The starting design is an antibody Fv that sits against a fimbrial biogenesis chaperone from Klebsiella pneumoniae, with CDR-H3 lying along one of the target's strands. All structures and outcomes here are computed, not measured.

Target: MPVNHAKELSWSRSGNQVIVKNPSPFYINFMFIKVNGQSLIMKDKNFVAPFSSASYALPSTNGGKVEWKIINDMGGQSDLYQSSL

Starting design: VH: EVQLVESGAEVKKPGASVKVSCKASGYTFTDHDMHWVRQAPGQRLEWMGWIIIGDGGTKYSQKFQDRVTITRDTSASTAYMELSSLRSEDTAIYYCARERPYGPRDGTGPIAIILDYWGQGTLVTVSS VL: QSALTQPASVSGSPGQSITISCTGTSSDVGRYYYVSWFQQHPGKAPKLMLYDVSKRPSGVSSRFSGSKSGNTASLTISGLQAEDEADYYCSSGPNNNGLVFGGGTKLTVL

Predicted starting complex, target first:
């Protein structure tokens, strides 16, 4: 299947925060974000604008795997994506 | 101690390709994205592209996007930059640079690219 | 493409303070510039001296400080020392074309 070039998100950890960077020209709307199986509290930050970044409180001090799904341009869910933290 | 060690100098003819490697040590490789920046003699630093080490996704400068390929091998903690169809103006020192995680102070904002550690540079000479 | 303008050279005597400017000529993506400053000695890789306008990485002397006003960032080096003689580059971005660097400033310590 196609590689997610339009959804190439950079995930990192800085202290007690998870940082996402969206280097694409598209809005990314999150269905959910999970770290080590726990959903992040997104509140009104359930999207990242083009060429923009967001920070979320990390549910625990542990890093590991981030998993996410987005709402695609047709209003449906994406495949599950994952990355290391 | 964070180190980025690049492959040795290269001499190429126009039309050839070059692949520069960047071996990382002293940190968890997948925790930091990697950038490639070049510097022609007497010229400013010029950003070429970015690889998201965690999933292999890339973003390239429009200037280089038709000729550059950035990859990584996470098992070897190594990033690579390949530039094809070399021209004499591609003579430069090519640097890998590690990105420091940094996010917006108020929860959302512009992307920050902060390059905290650099490789020693790889001189690529393209002679006609 | 955005360009960052720096003076080609600046000079100062040991013990003086000097300031290097970095001025953007167009808007970048987003409302907030993240300006970094790099020091480069001859034959060496750049070294990060400041990020996010004014933050110093661990190990960078407090003689290096930064500020921003409008589209102009400034690097100030106080108590100038011989080892400060180097090229200095600012960077900003990314925009649609990625990270942008200034043209560099040669600092001479006389």

Numbering is sequential along each chain. H: and L: mark the heavy and light chains, and unprefixed residues belong to the target.

In CDR-H3, H:Gly107 and H:Gly109 pair backbone to backbone with Ser55 and Ser53, H:Ile111 rests among Lys21, Asn22, Pro23, Phe51 and Ser52, and H:Glu99 forms a salt bridge with Lys21. H:Asp33, H:Trp50 and H:Ile52 gather around Ser10, while L:Asn96 meets Phe51.

The first mutant combines H:p.Gly107Thr, H:p.Pro110Asn and L:p.Asn96Met, and predicted affinity falls sharply. Originally the glycine bonds to Ser55, the proline grazes Phe51 through Ser53, and the asparagine lies against Phe51. The mutant has no reliable pose, so the starting design remains the baseline, the best so far.

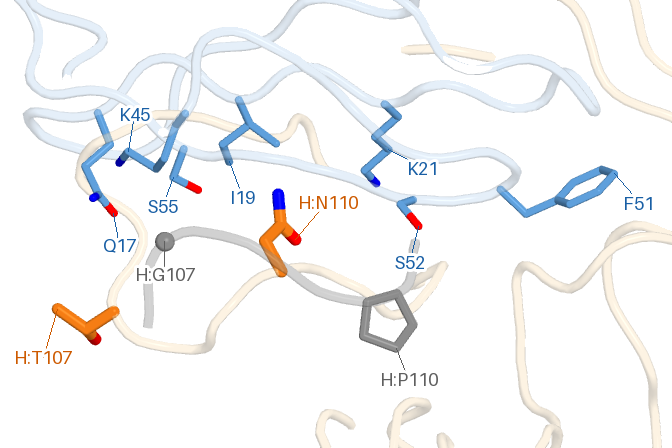
H:p.Gly107Thr and H:p.Pro110Asn are overlaid on the baseline pose near Phe51, Ser52 and Ser55, with old side chains gray, new ones orange and target residues blue. Throughout, dashed lines are the polar contacts of just the one model drawn; the text counts only contacts that most of the models share.

With H:p.Asp55Asn, H:p.Thr58Ser and H:p.Pro104Tyr, predicted affinity holds about level. In CDR-H2, H:Asn55 turns a glancing contact into packing on Ser83 and a hydrogen bond to the Lys7 backbone, while H:Ser58 stays unengaged. H:Tyr104 trades packing on Ser53 and Ala54 for a backbone bond to Ser55. Other polar contacts appear, but H:Ala112 loses its bond to Lys21. None of these mutations is kept.

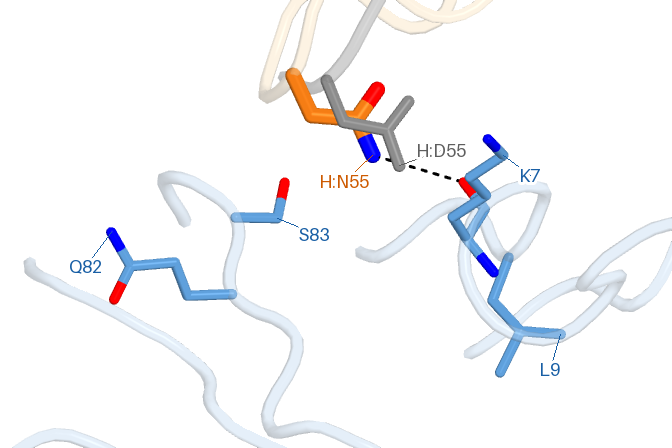
H:p.Asp55Asn is shown with Lys7, Leu9, Gln82 and Ser83.

Under H:p.Thr108His, predicted affinity rises. The threonine, between the strand-pairing glycines of CDR-H3, touches Lys45 and Ala54. Histidine keeps both, adds packing against Phe47 and hydrogen-bonds to that residue's backbone. Its larger, polar ring plausibly reaches a target loop that threonine cannot fully engage. This mutant becomes the baseline.

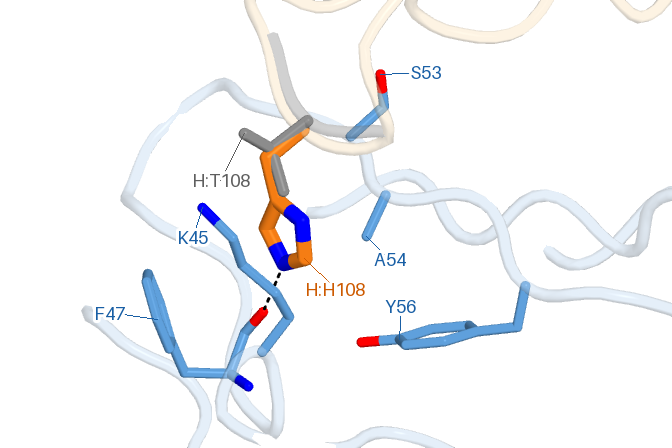
H:p.Thr108His is shown with Lys45, Phe47 and Ala54.

H:p.Thr30Val leaves predicted affinity essentially unchanged. Neither side chain makes lasting contact from this CDR-H1 position, and the baseline keeps threonine.

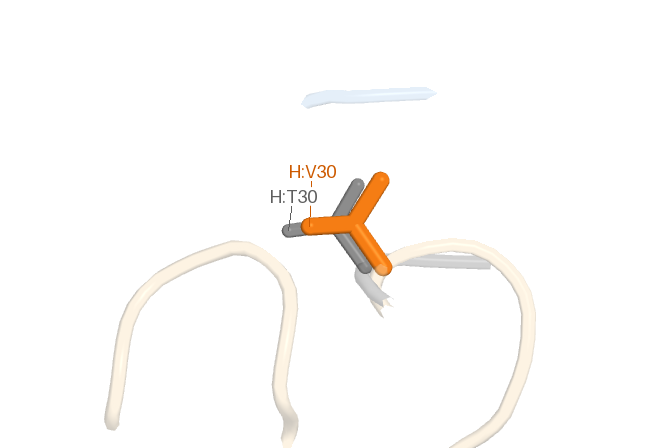
H:p.Thr30Val is shown with no target residue near enough to draw.

The mutant carrying H:p.Gly54Arg, H:p.Pro104Arg and H:p.Ile111Ala is far inferior by the score. In the baseline, H:Gly54 skims Ser83, H:Pro104 rests on Ser53 and Ala54, and H:Ile111 contacts Lys21, Phe51 and Ser52. Bulky, charged arginines may be hard to accommodate, but no dependable pose shows this, and the set is dropped.

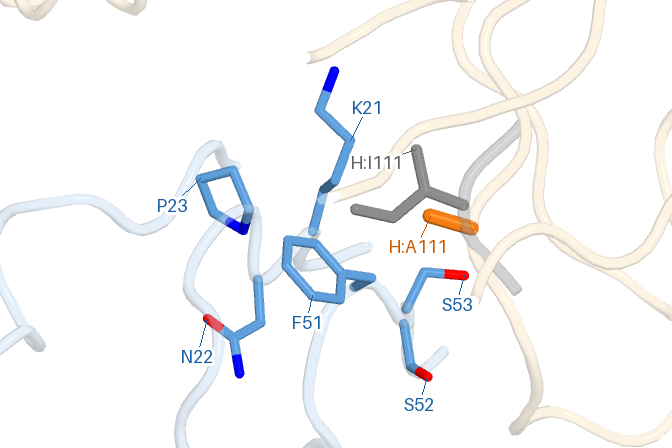
H:p.Ile111Ala is shown with Lys21, Phe51 and Ser52.

Combining H:p.Ile52Tyr, H:p.Lys59Asn and H:p.Ile111Val makes predicted affinity fall steeply. The mutations alter CDR-H2 packing on Glu8 and Ser10, a faint contact with Pro23 and Phe51, and CDR-H3 packing beside Lys21. The new side chains cannot be placed with confidence, and the baseline stands.

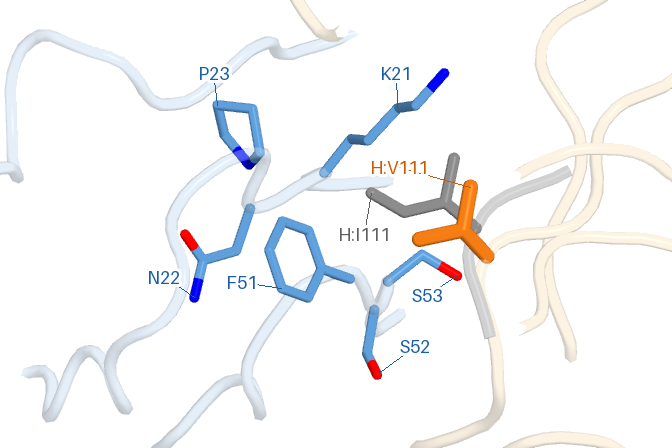
H:p.Ile111Val appears beside Lys21, Pro23 and Phe51.

Together, H:p.Glu99Asp, H:p.Pro101Ala and H:p.Tyr102Lys are much inferior by the score and are discarded. The original residues supply a salt bridge to Lys21, packing on Ser12 and light contact with Ile19 and Lys21. The shorter acid may struggle to reach Lys21, and the new lysine may repel it, though the mutant's pose is uncertain.

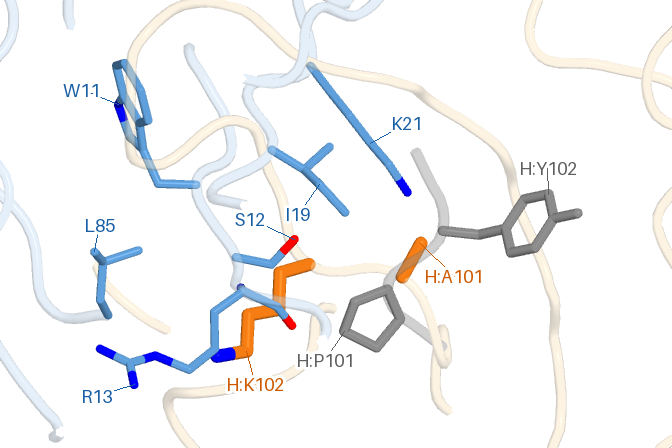
H:p.Pro101Ala and H:p.Tyr102Lys are overlaid on the baseline pose near Ser12, Ile19 and Lys21.

For H:p.Asp33Asn, H:p.Pro101Val and H:p.Ile111Gln, predicted affinity falls a long way. The replaced residues hydrogen-bond to Ser10, lean on Ser12 and fill the space by Phe51, respectively. No trustworthy pose emerges, and the loss cannot be assigned to one mutation. The baseline is unchanged.

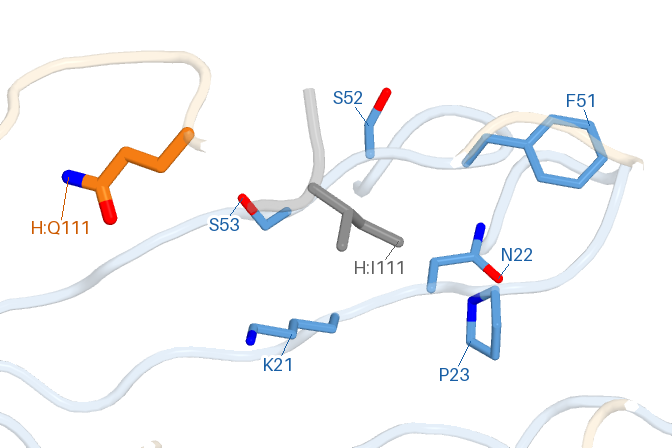
H:p.Ile111Gln is overlaid on the baseline pose near Lys21, Phe51 and Ser52.

H:p.Tyr102Arg, H:p.His108Thr and H:p.Ala112Pro give a mutant far inferior by the score, which is set aside. Its pose is unresolved, but chemistry suggests liabilities. Arginine brings positive charge near Lys21, threonine removes the ring that reaches Phe47, and proline constrains a backbone that bonds to Lys21.

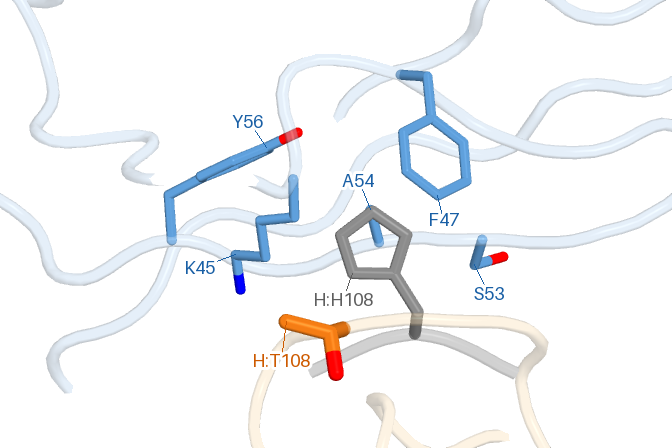
H:p.His108Thr is shown with Lys45, Phe47 and Ala54.

The H:p.Asp106Gly mutant is about equal to the baseline by the score and is not adopted. The aspartate has no stable partner and glycine only brushes Lys45, so this CDR-H3 side chain appears to contribute little.

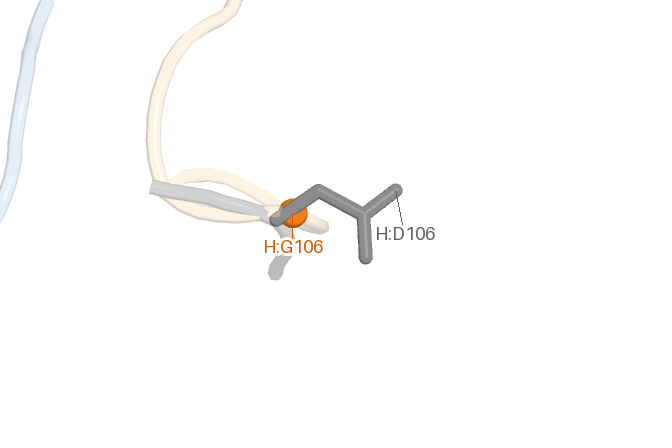
H:p.Asp106Gly is shown with no target residue within drawing range.

When H:p.Ile52Gly, H:p.Pro110Gln and H:p.Ala112Ile are combined, predicted affinity falls heavily. Glycine deletes the side chain lying on Glu8 and Ser10, and the other mutations change residues whose backbones bond to Ser53 and Lys21 in the current baseline. With no convincing pose, their effects stay entangled, and none carries forward.

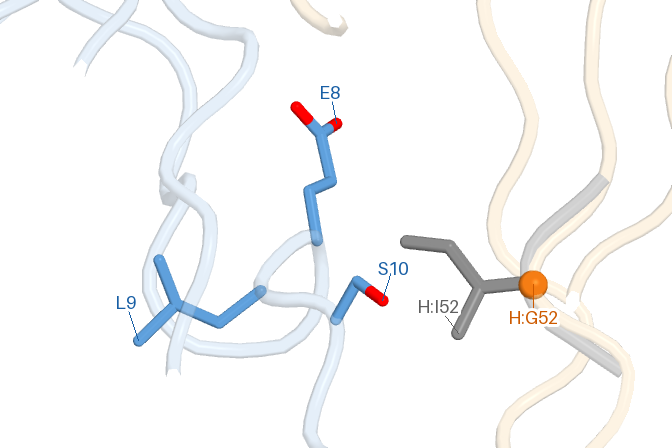
H:p.Ile52Gly is overlaid on the baseline pose near Glu8, Leu9 and Ser10.

On its own, H:p.Gly109Thr is far inferior by the score. The glycine pairs with the Ser53 backbone, whereas the mutant has no reliable placement. A branched side chain probably crowds this close approach or disfavors the backbone shape it needs. Glycine stays.

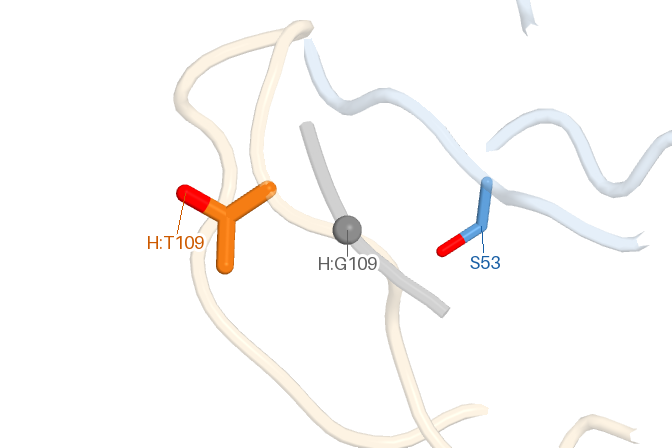
H:p.Gly109Thr is overlaid on the baseline pose beside Ser53.

With H:p.Ile111Val alone, predicted affinity falls sharply. Valine preserves the packing against Lys21, Phe51 and Ser52 and even adds a backbone-to-backbone bond with Phe51, so the contacts do not explain the loss. The baseline keeps isoleucine.

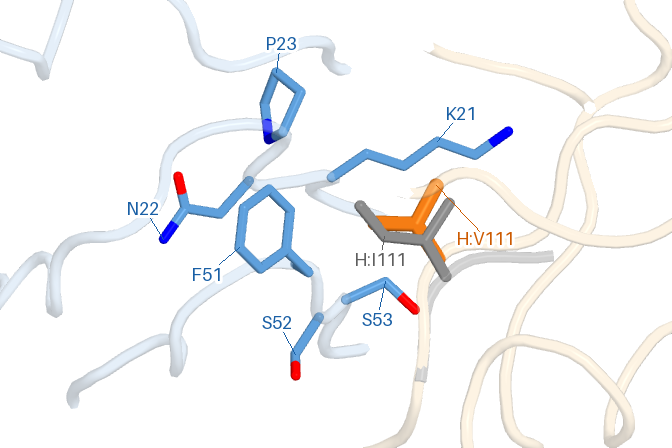
H:p.Ile111Val is shown with Lys21, Phe51 and Ser52.

H:p.Gly107Lys brings a large fall in predicted affinity and is not retained. Backbone pairing with Ser55 gives way to an uncertain pose, suggesting that this position depends on glycine's small size or flexibility.

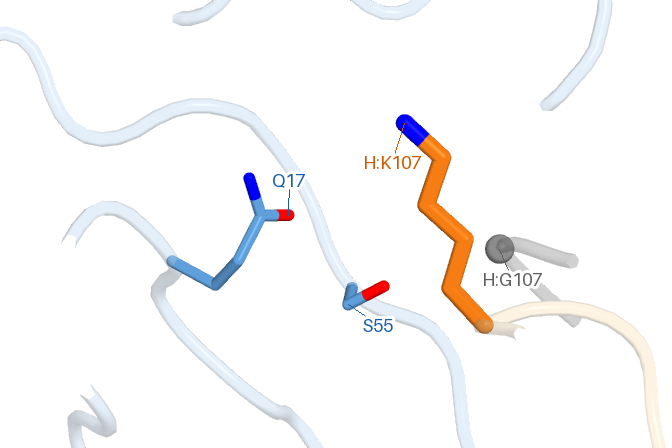
H:p.Gly107Lys is overlaid on the baseline pose near Gln17 and Ser55.

A mutant with H:p.Asp33Asn, H:p.Gly54Val and H:p.Gly107Ile is greatly inferior by the score, leaving the baseline in place. The original residues bond to Ser10, graze Ser83 and pair with Ser55, and the new contacts cannot be established. This fits a need for H:Gly107 without isolating it.

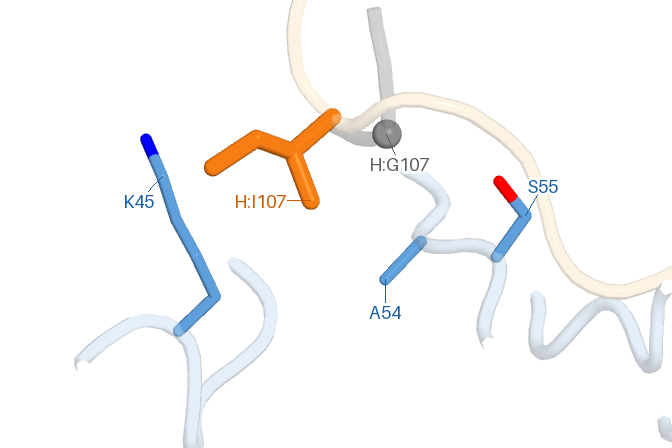
H:p.Gly107Ile is overlaid on the baseline pose near Lys45, Ala54 and Ser55.

With H:p.Thr30Val, H:p.Gly103Val and H:p.Ile111Ser, predicted affinity rises, and all three are kept. H:Val30 now meets Ser84, and H:Val103 sets a hydrophobic side chain against Ile19, which glycine only skims. H:Ser111 gives up packing on Phe51 but pairs with its backbone, stays against Lys21 and Ser52, and hydrogen-bonds to the Ser52 and Ser53 backbones and the Ser53 side chain. A small hydroxyl group seems to suit this polar strand.

Elsewhere, H:Gly54 pairs with the Ser84 backbone and H:Asp55 settles against Ser83, while H:His108 loses its bond to Phe47. No single mutation can take the credit, although H:p.Thr30Val alone is neutral.

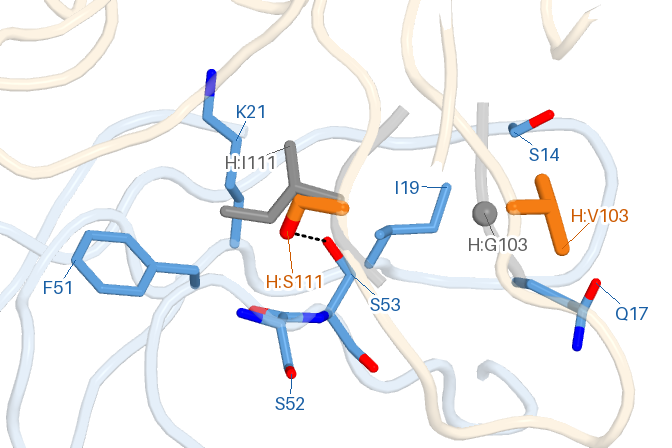
H:p.Ile111Ser and H:p.Gly103Val are shown with Ile19, Lys21, Phe51, Ser52 and Ser53.

The best design overall carries H:p.Thr30Val, H:p.Gly103Val, H:p.Thr108His and H:p.Ile111Ser. It is superior to the start by the score, and its interface is modelled with moderate confidence. Here H:His108 lies against Phe47, Val48, Ala49 and Ala54 and bonds to the Ala49 backbone, while L:Arg31 and L:Pro94 cover Phe51.

Final design: VH: EVQLVESGAEVKKPGASVKVSCKASGYTFVDHDMHWVRQAPGQRLEWMGWIIIGDGGTKYSQKFQDRVTITRDTSASTAYMELSSLRSEDTAIYYCARERPYVPRDGHGPSAIILDYWGQGTLVTVSS VL: QSALTQPASVSGSPGQSITISCTGTSSDVGRYYYVSWFQQHPGKAPKLMLYDVSKRPSGVSSRFSGSKSGNTASLTISGLQAEDEADYYCSSGPNNNGLVFGGGTKLTVL

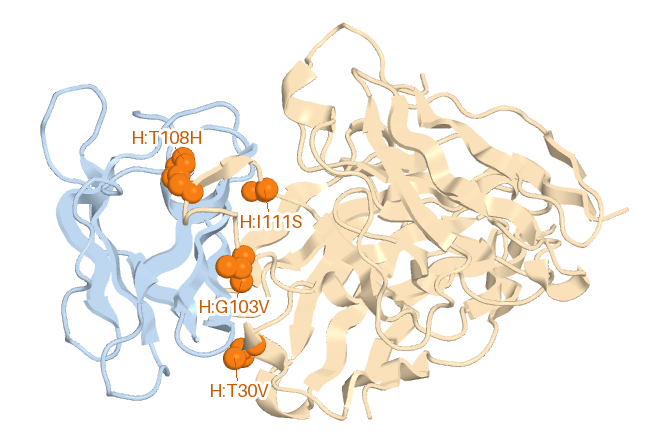
The whole final complex is shown with the target pale blue, the binder pale orange and side chains that differ from the start as orange spheres.

The predictions favor a CDR-H3 that runs backbone to backbone along Phe51 through Ser55, with H:Gly107 and H:Gly109 intact and a polar ring, H:His108, between them. As a group, they also favor the small hydroxyl of H:Ser111, the hydrophobic H:Val103 against Ile19 and H:Val30 by Ser84. The acidic H:Asp33 and H:Glu99 hold Lys21, while H:Trp50, H:Ile52 and H:Pro101 supply nonpolar packing on Pro23, Ser10 and Ser12, though none of these is tested singly.

The changes to avoid are larger side chains at the strand-pairing glycines and valine in place of H:Ile111, conservative as it looks. Extra contacts alone do not ensure higher predicted affinity.